The target was a bacterial Ras family protein.

Target sequence: MKSAVVVIGSHFVGKSKTINVYLKPKLGLTQKAHVFTLNEKDGFILSQSFEEADRSVDEVIKKYGKYYYFVVAARPKNEEPSNLCEVLEKLSNAGFIVHTVIIDPNDNEIYYDKKADEIINYLKG

Starting minibinder sequence: SLEGLSPEEQRAFIEAQFERYLREEEERRAAGLPPKNPHPEANIEFSRENPEEFLRDYLDDLNQ

Structure prediction before any mutation:
């Protein structure tokens, strides 16, 4: 069943670091890549949150919801604006099993490396 | 960040880096090397449509 991971964090707390610096290399990707293959299935990944990129959730799911894996980012519910609830609902309605990974500020780079491992584990099921 | 550049200069910089990316991918293809990423056409298309994300990804790459 299709798997999605929503990376949750306030602006500037390490969502992009987790995705671009730690996750993409584990998937065998450069930072410029957004489409990947894992276990012979294709996936889609964004490095900026919907809020930071001012990006339509409907349009992203319409264009990229065909992928088996979906990794995106959103701000937590207590921030304004936050697309988190909309993202969770619409990914579920699009047929994904949805997981969340919360990113907080951390001085230890191992933290972000472990969060990237967590994301990969959810994708693999 | 490209803090010392005007918006026009930043756009030109992004366009130049994207054109360099296309050349490098074509050079790999012409040399018979595998693409650096799977789905090279889909990845190029995403970056063409999303220049601001391309810039941020580029800056993250420089900071590694």
């Amino acid at each position: 069943m299709k798997s999605a991971v929503v990376v949750i964090g306030s602006h500037f707390v390490g969502k992009s670091k987790t995705i671009n610096v730690y996750l993409k290399p584990k998937l065998g990707l450069t930072q410029k890549a957004h489409v990947f293959t894992l276990n012979e299935k294709d996936g889609f990944i964004l490095s900026q949150s919907f809020e930071e990129a001012d990006r339509s959730v409907d349009e992203v799911i319409k264009k990229y919801g065909k992928y088996y894996y979906f990794v995106v980012a959103a701000r937590p519910k207590n921030e304004e604006p936050s697309n988190l609830c909309e993202v969770l609902e619409k990914l579920s309605n699009a047929g994904f099993i949805v997981h969340t990974v919360i990113i907080d500020p951390n001085d230890n780079e191992i933290y972000y490396d472990k969060k990237a491992d967590e994301i990969i584990n959810y994708l693999k099921g | 960040s490209l803090e010392g550049l005007s918006p026009e200069e930043q756009r030109a910089f992004i366009e130049a880096q994207f054109e360099r990316y296309l050349r490098e991918e074509e050079e790999r293809r012409a040399a018979g090397l595998p693409p650096k990423n799977p789905h090279p056409e889909a990845n190029i298309e995403f970056s063409r449509e999303n220049p601001e994300e391309f810039l941020r990804d580029y800056l993250d790459d420089l900071n590694q």

All structures and binding outcomes here came from a structure prediction model, and none was measured in an experiment.

The first variant changed the binder's asparagine 37 to alanine and glutamate 52 to aspartate. The calculation strongly disfavored it. Asn37, in a binder loop, had hydrogen bonded to the target's Thr30, including its backbone, and rested against Ala33. Alanine cannot make those side-chain bonds, which seems the likelier problem, since the binder's Glu52 had only grazed the target's Gln48. The model could not place this variant reliably, and the starting design stayed the running best.

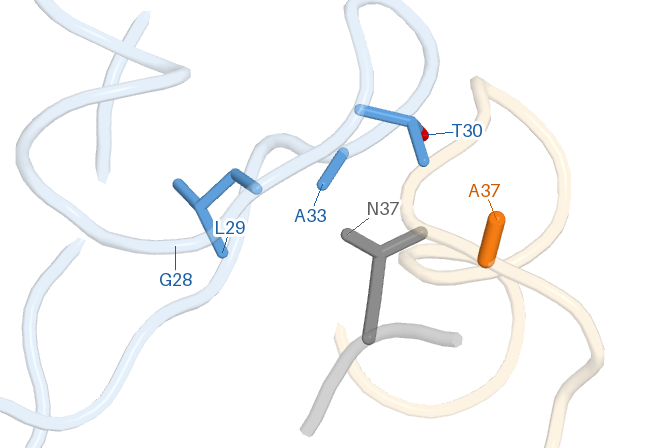
Asparagine 37 to alanine, overlaid on the earlier pose near the target's Thr30 and Ala33, with the old side chain gray, the new one orange and target residues blue. Throughout, dashed lines are the polar contacts of just the one model drawn; a bond that most other predictions lack is treated as absent in the text.

Swapping glutamate 49 to lysine and glutamate 53 to valine was predicted to be very harmful. Glu49, on the binder's second helix, had formed a salt bridge with the target's Lys63, so a lysine there could turn attraction into repulsion. Glu53, on the third helix, had bonded to the target's Ser47 and Arg55, which valine's side chain cannot do. No dependable pose emerged to separate the two effects.

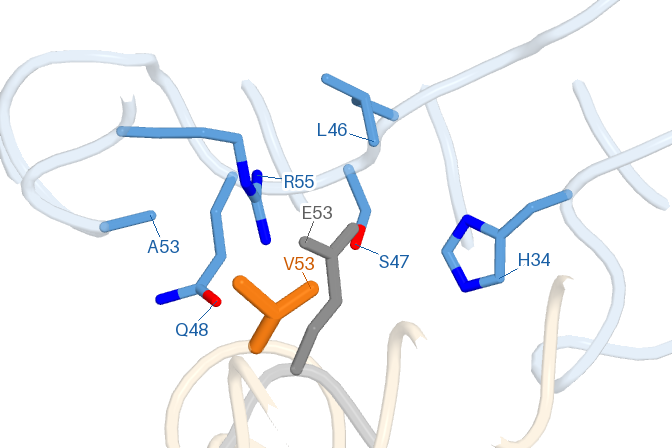
Glutamate 53 to valine, overlaid on the earlier pose beside the target's Ser47, Gln48 and Arg55.

Asparagine 37 to aspartate, aspartate 57 to glutamate and glutamine 64 to asparagine came next, and the calculation favored the combination. Asp37 kept the hydrogen bonds to the target's Thr30 and added a salt bridge with Lys32. The longer Glu57 held on to the target's Lys24 and His34 and now lay against Lys32, though it lacked the bonds to Asn20 and Ser47 in this model. Asn64 gave up a contact with the target's Val21. Closer engagement of Lys32 may explain the gain, but no swap was isolated. All three went into the new running best.

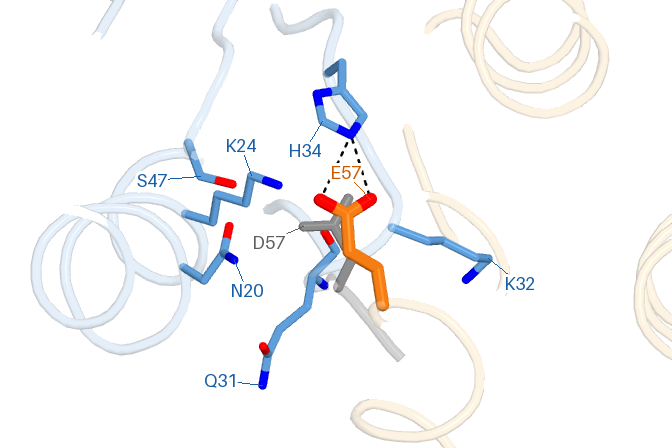
Aspartate 57 to glutamate, among the target's Asn20, Lys24, Gln31, Lys32, His34 and Ser47.

A variant with lysine 36 to leucine, arginine 56 to methionine and aspartate 61 to glutamate was heavily disfavored. Position 36 scarcely met the target either way. Met56 lay against the target's Gln48 but lost arginine's hydrogen bond to it. Glu61 kept the salt bridge to the target's Lys32, yet dropped the bonds Asp61 had made to the backbone of Gln31 and Lys32. The right charge may not be enough there without the right length.

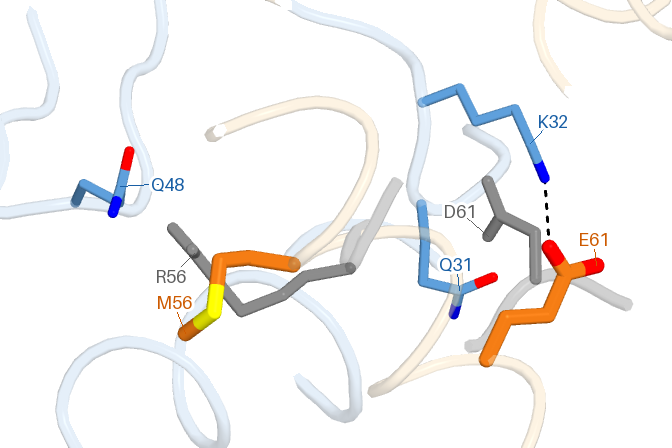
Aspartate 61 to glutamate and arginine 56 to methionine by the target's Gln31, Lys32 and Gln48, with the old binder overlaid on the new pose.

Aspartate 37 to glutamate, glutamate 45 to aspartate and aspartate 60 to glutamate preserved every charge, and the predicted effect was severely harmful. The binder's positions 45 and 60 had been at the fringe of the interface, whereas Asp37 had fitted closely against the target's Thr30, Lys32 and Ala33. An extra methylene could push its carboxylate out of register, although the model gave no trustworthy complex in which to check.

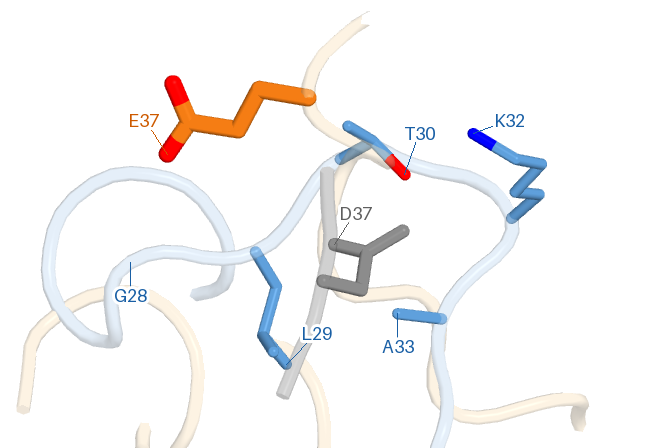
Aspartate 37 to glutamate, overlaid on the earlier pose next to the target's Thr30, Lys32 and Ala33.

The calculation came out strongly against asparagine 50 to serine, arginine 56 to glycine and aspartate 61 to tyrosine. The binder's Asn50 had hydrogen bonded to the target's Arg55, Arg56 to Gln48, and Asp61 to the backbone of Gln31 and Lys32. Serine has less reach, glycine has no side chain and tends to weaken a helix, and tyrosine is bulky and uncharged. Any of these could account for the uncertain pose.

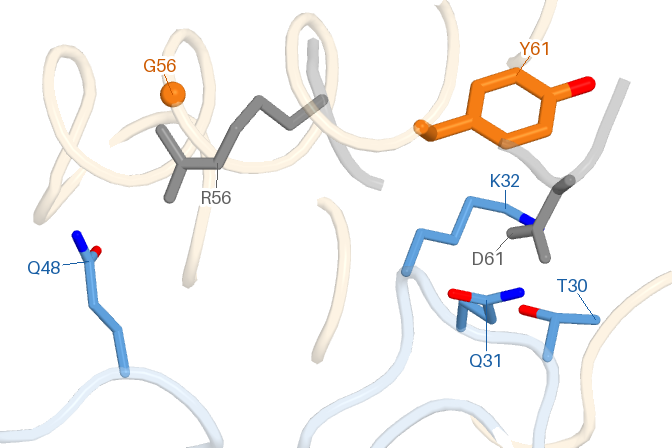
Aspartate 61 to tyrosine and arginine 56 to glycine, overlaid on the earlier pose near the target's Gln31, Lys32 and Gln48.

Changing histidine 39 to asparagine and phenylalanine 46 to methionine was also predicted to do great harm. His39, in the binder's loop, had lain against the target's Val35 and Phe36 while hydrogen bonding to Thr37 and Asp42. Phe46, on the second helix, had nestled among the target's His34, Phe44, Leu46 and Tyr64. Both swaps removed a flat ring, and smaller or floppier side chains probably fill these sites less well. The binder's placement became unreliable.

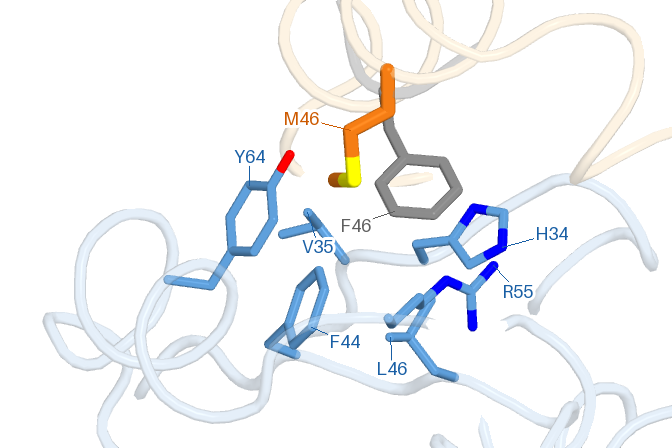
Phenylalanine 46 to methionine, facing the target's His34, Phe44, Leu46 and Tyr64.

Lysine 36 to arginine with glutamate 53 to leucine was predicted to be helpful. Leu53 traded a salt bridge with the target's Arg55 for packing against Gln48, and the binder's Arg56 switched from Gln48 to a salt bridge with the target's Glu52. Arg36 sat near the like charge of the target's Lys32, which offers no obvious benefit. The rearrangement around position 53 is therefore the more plausible cause, but both swaps were carried into the running best.

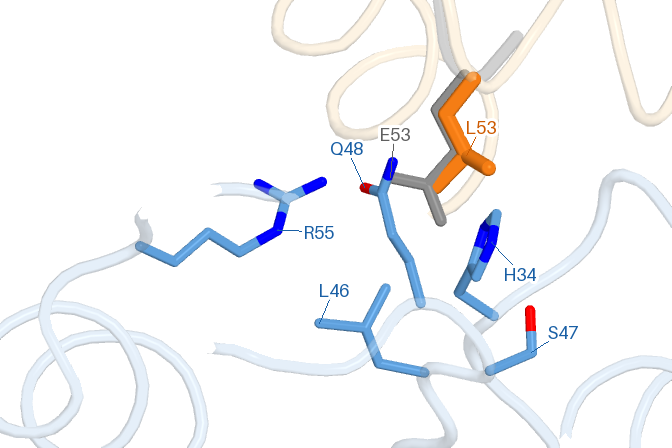
Glutamate 53 to leucine, near the target's Leu46, Gln48 and Arg55.

The next variant combined arginine 36 to glutamine, asparagine 43 to aspartate and phenylalanine 46 to tyrosine, and was disfavored by a wide margin. Gln36 removed the like-charge pairing. Asp43 still bonded to the backbone of the target's His34 and Val35 but no longer packed against Val35. Tyr46 kept the ring's neighbors and added a hydrogen bond to the target's Arg55. However, the binder shifted, and its Glu49 lost the salt bridge to the target's Lys63. The new bond apparently did not pay for the disturbed fit.

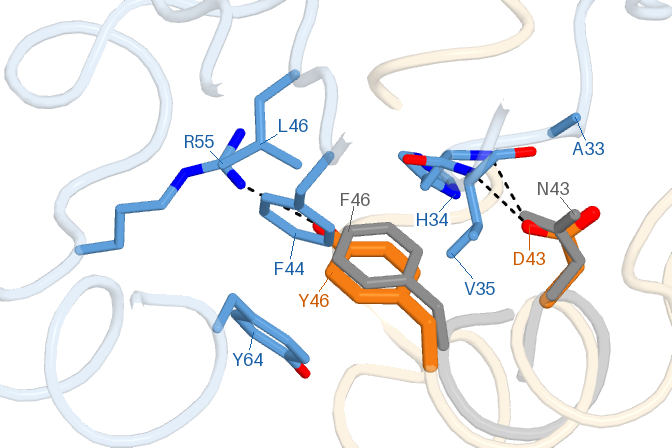
Phenylalanine 46 to tyrosine and asparagine 43 to aspartate, by the target's His34, Val35, Phe44, Arg55 and Tyr64.

Proline 38 to glutamine and asparagine 43 to valine proved very harmful in the prediction. Pro38 had rested on the target's Leu29, and Gln38 reached further, adding backbone hydrogen bonds to Leu27, Gly28 and Thr37. Val43, though, could not reproduce asparagine's bonds to the backbone of the target's His34 and Val35. The pose moved, and the binder's His39 came off Val35. Those bonds and proline's stiffness may have mattered more than the added contacts.

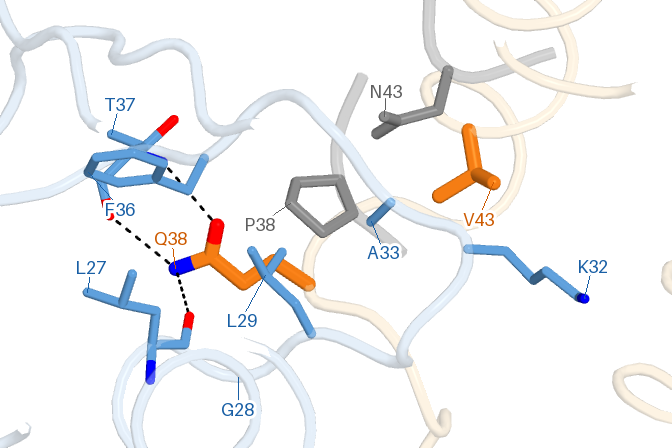
Proline 38 to glutamine and asparagine 43 to valine, along the target's Leu27, Gly28, Leu29, Ala33 and Thr37.

Tyrosine 21 to alanine, phenylalanine 46 to leucine and aspartate 61 to valine were strongly disfavored as a set. Tyr21, on the binder's first helix, had packed against the target's Lys32, and Asp61 had paired with that lysine's charge and backbone, so two swaps stripped partners from the same residue. Leucine also offered less surface to the target's aromatic patch. With no credible pose, the damage could not be apportioned.

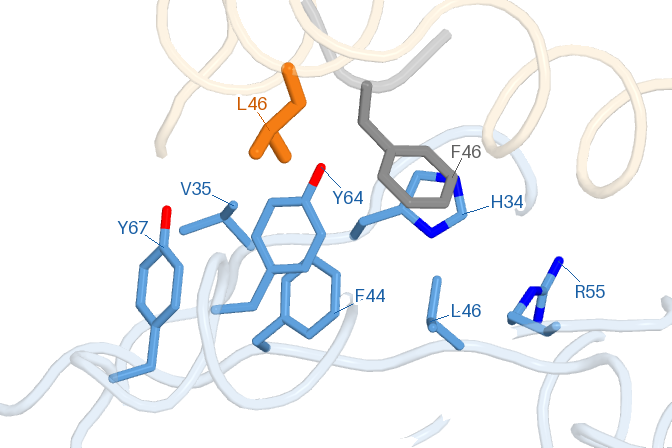
Phenylalanine 46 to leucine, beside the target's His34, Phe44, Leu46 and Tyr64.

For phenylalanine 46 to isoleucine with tyrosine 58 to phenylalanine, the prediction was again much worse, and the model did not settle on a complex. The binder's Tyr58 had simply leaned on the target's Lys32, which phenylalanine could in principle also do. Suspicion falls more on Ile46, whose branched side chain is a poor copy of a ring lying against the target's His34, Phe44 and Tyr64.

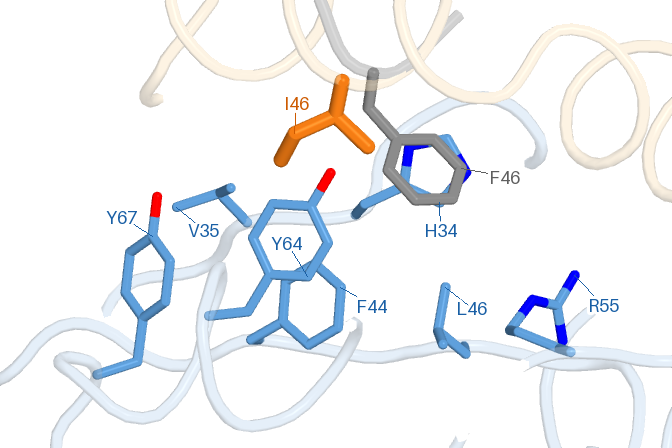
Phenylalanine 46 to isoleucine, with the target's His34, Phe44, Leu46 and Tyr64 around it.

Alanine 42 to lysine plus leucine 53 to aspartate was computed to be markedly harmful. Lys42 touched the target's Val35 as alanine had, and Asp53 exchanged packing on Gln48 for a salt bridge with Arg55. Elsewhere, the binder's His39 lost its packing against the target's Asp42. The contacts do not explain so large a drop, though lysine's bulk near His39 or aspartate's poor helix propensity might contribute.

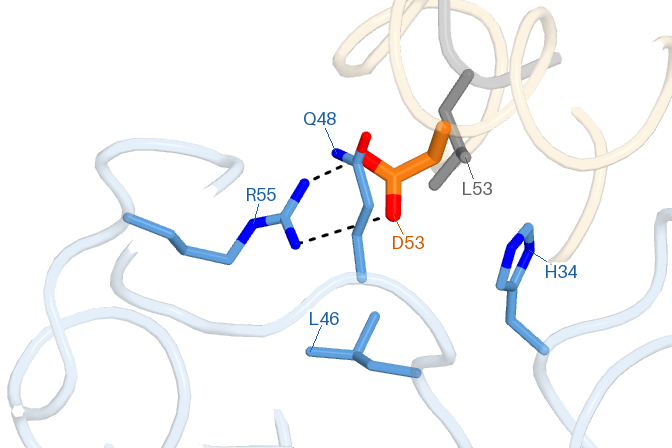
Leucine 53 to aspartate, near the target's Gln48 and Arg55.

Glutamate 57 to lysine and aspartate 61 to lysine reversed two charges on the third helix, and the calculation disfavored this sharply. The acids had formed salt bridges with the target's Lys24 and Lys32, respectively. Lysines would face those same positive charges and could not accept the acids' hydrogen bonds, a likely reason why no convincing pose was found.

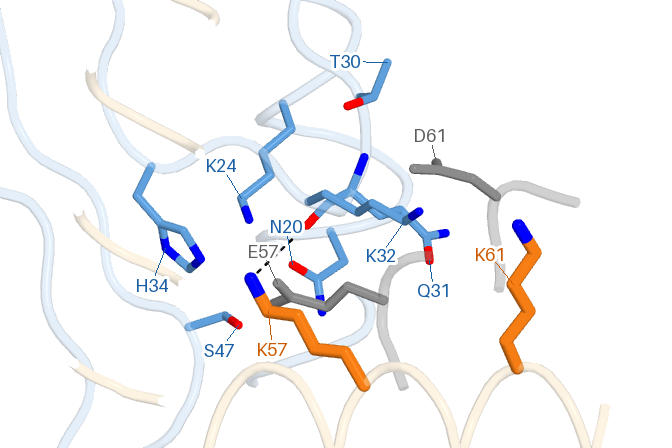
Glutamate 57 to lysine and aspartate 61 to lysine, facing the target's Lys24, Gln31, Lys32 and His34.

Glutamine 17 to methionine together with aspartate 60 to asparagine was favored by the calculation. Asp60 had only brushed the target's Gln31, while Asn60, whose amide can donate as well as accept, made a hydrogen bond to it. Position 17, on the first helix, had no lasting target contact before or after, so any effect there was presumably indirect. The new bond is a reasonable but unproven explanation, and both swaps joined the running best.

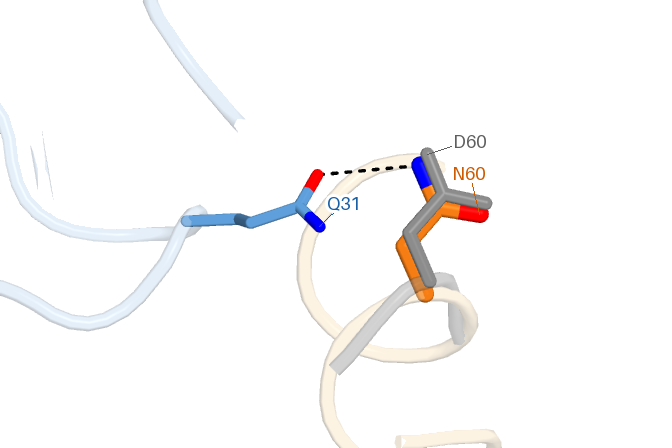
Aspartate 60 to asparagine, next to the target's Gln31.

Pairing asparagine 43 to phenylalanine with phenylalanine 46 to tyrosine was predicted to be highly harmful, and left the pose in doubt. Phe43 put a large ring, unable to hydrogen bond, where asparagine had gripped the backbone of the target's His34 and Val35. Tyr46 brought a hydroxyl to a largely hydrophobic patch, and may have added to the loss.

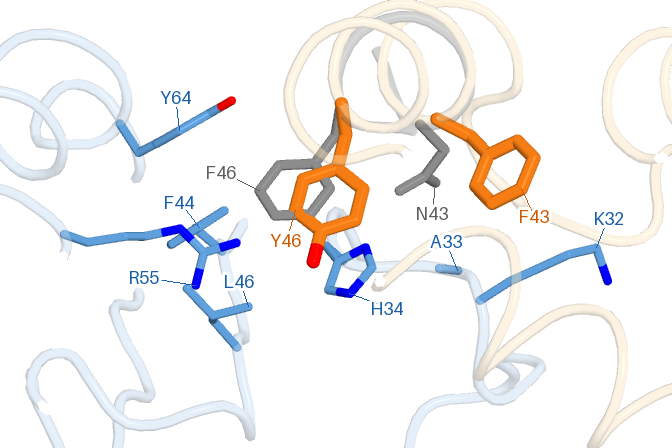
Phenylalanine 46 to tyrosine and asparagine 43 to phenylalanine, overlaid on the earlier pose by the target's Ala33, His34, Phe44 and Tyr64.

Phenylalanine 46 to tyrosine, this time with glutamate 49 to alanine, was strongly disfavored too. Alanine removed the acid that had paired with the target's Lys63, and the model could not dock the variant with confidence. Tyr46 had now fared badly in several combinations, which cast suspicion on the hydroxyl, although it was never tried alone.

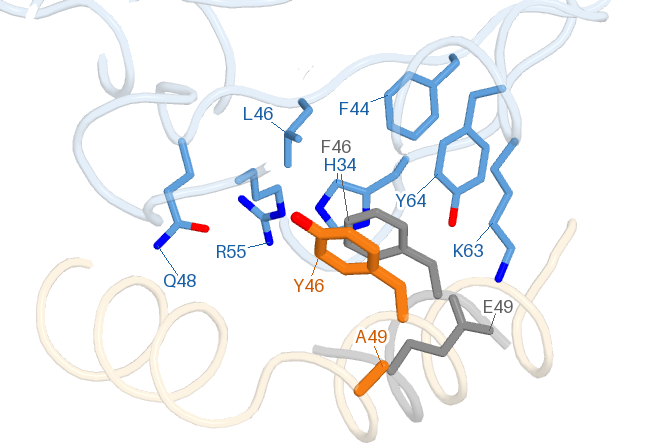
Phenylalanine 46 to tyrosine and glutamate 49 to alanine, overlaid on the earlier pose near the target's Phe44, Lys63 and Tyr64.

Proline 38 to isoleucine, leucine 53 to isoleucine and arginine 56 to histidine made a variant that the calculation heavily disfavored. Pro38 had sat on the target's Leu29, Leu53 had packed against Gln48, and Arg56 had paired with Glu52. Losing proline could loosen the loop, isoleucine suits a helix less well than leucine, and histidine is shorter than arginine and mostly neutral. The pose was too uncertain to single out a cause.

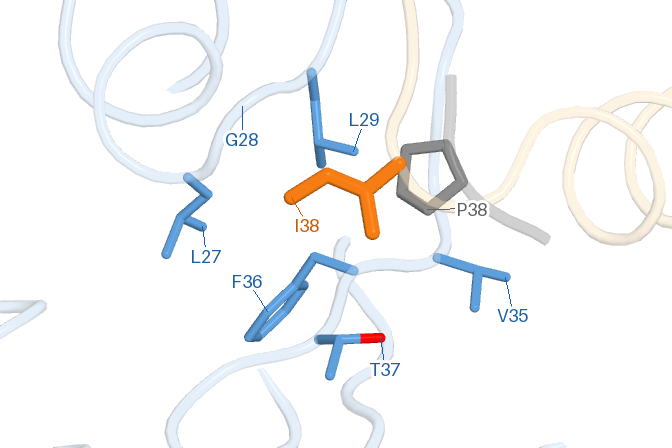
Proline 38 to isoleucine, close to the target's Leu29, Val35 and Phe36.

The best design overall was the one that added Met17 and Asn60 to the earlier Arg36, Asp37, Leu53, Glu57 and Asn64. The calculation favored it far above the starting design and was confident about its interface.

Final sequence: SLEGLSPEEQRAFIEAMFERYLREEEERRAAGLPPRDPHPEANIEFSRENPELFLREYLNDLNN

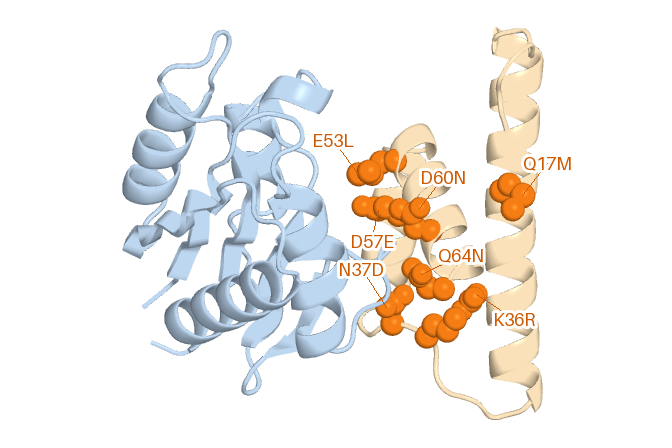
The whole final complex, with the target pale blue, the binder pale orange and the side chains that differ from the start as orange spheres.

The predictions favor a binder that follows the target from Leu29 to Thr37 with closely fitted side chains: a short hydrogen-bonding residue at 37 for Thr30, proline at 38 on Leu29, histidine at 39 for Thr37 and Asp42, a small alanine at 42, and asparagine at 43 for the backbone of His34 and Val35. Beside these, they favor phenylalanine at 46 against the target's His34, Phe44, Leu46 and Tyr64.

Around that center, the target's lysines appear to want acids, with the binder's Glu49 meeting Lys63, Glu57 meeting Lys24, and Asp61 meeting Lys32, which Tyr21 and Tyr58 also pack against. At the edge, the favored design put Leu53 on the target's Gln48, Arg56 by Glu52 and Asn60 by Gln31.

The predictions argue against positive charges facing those lysines, longer acids at 37 or 61, loss of the backbone bonds at 43, and replacement of Phe46 with an aliphatic residue or tyrosine. New contacts did not make up for a shifted pose. Since every variant carried more than one swap, these preferences for individual positions remain inferences.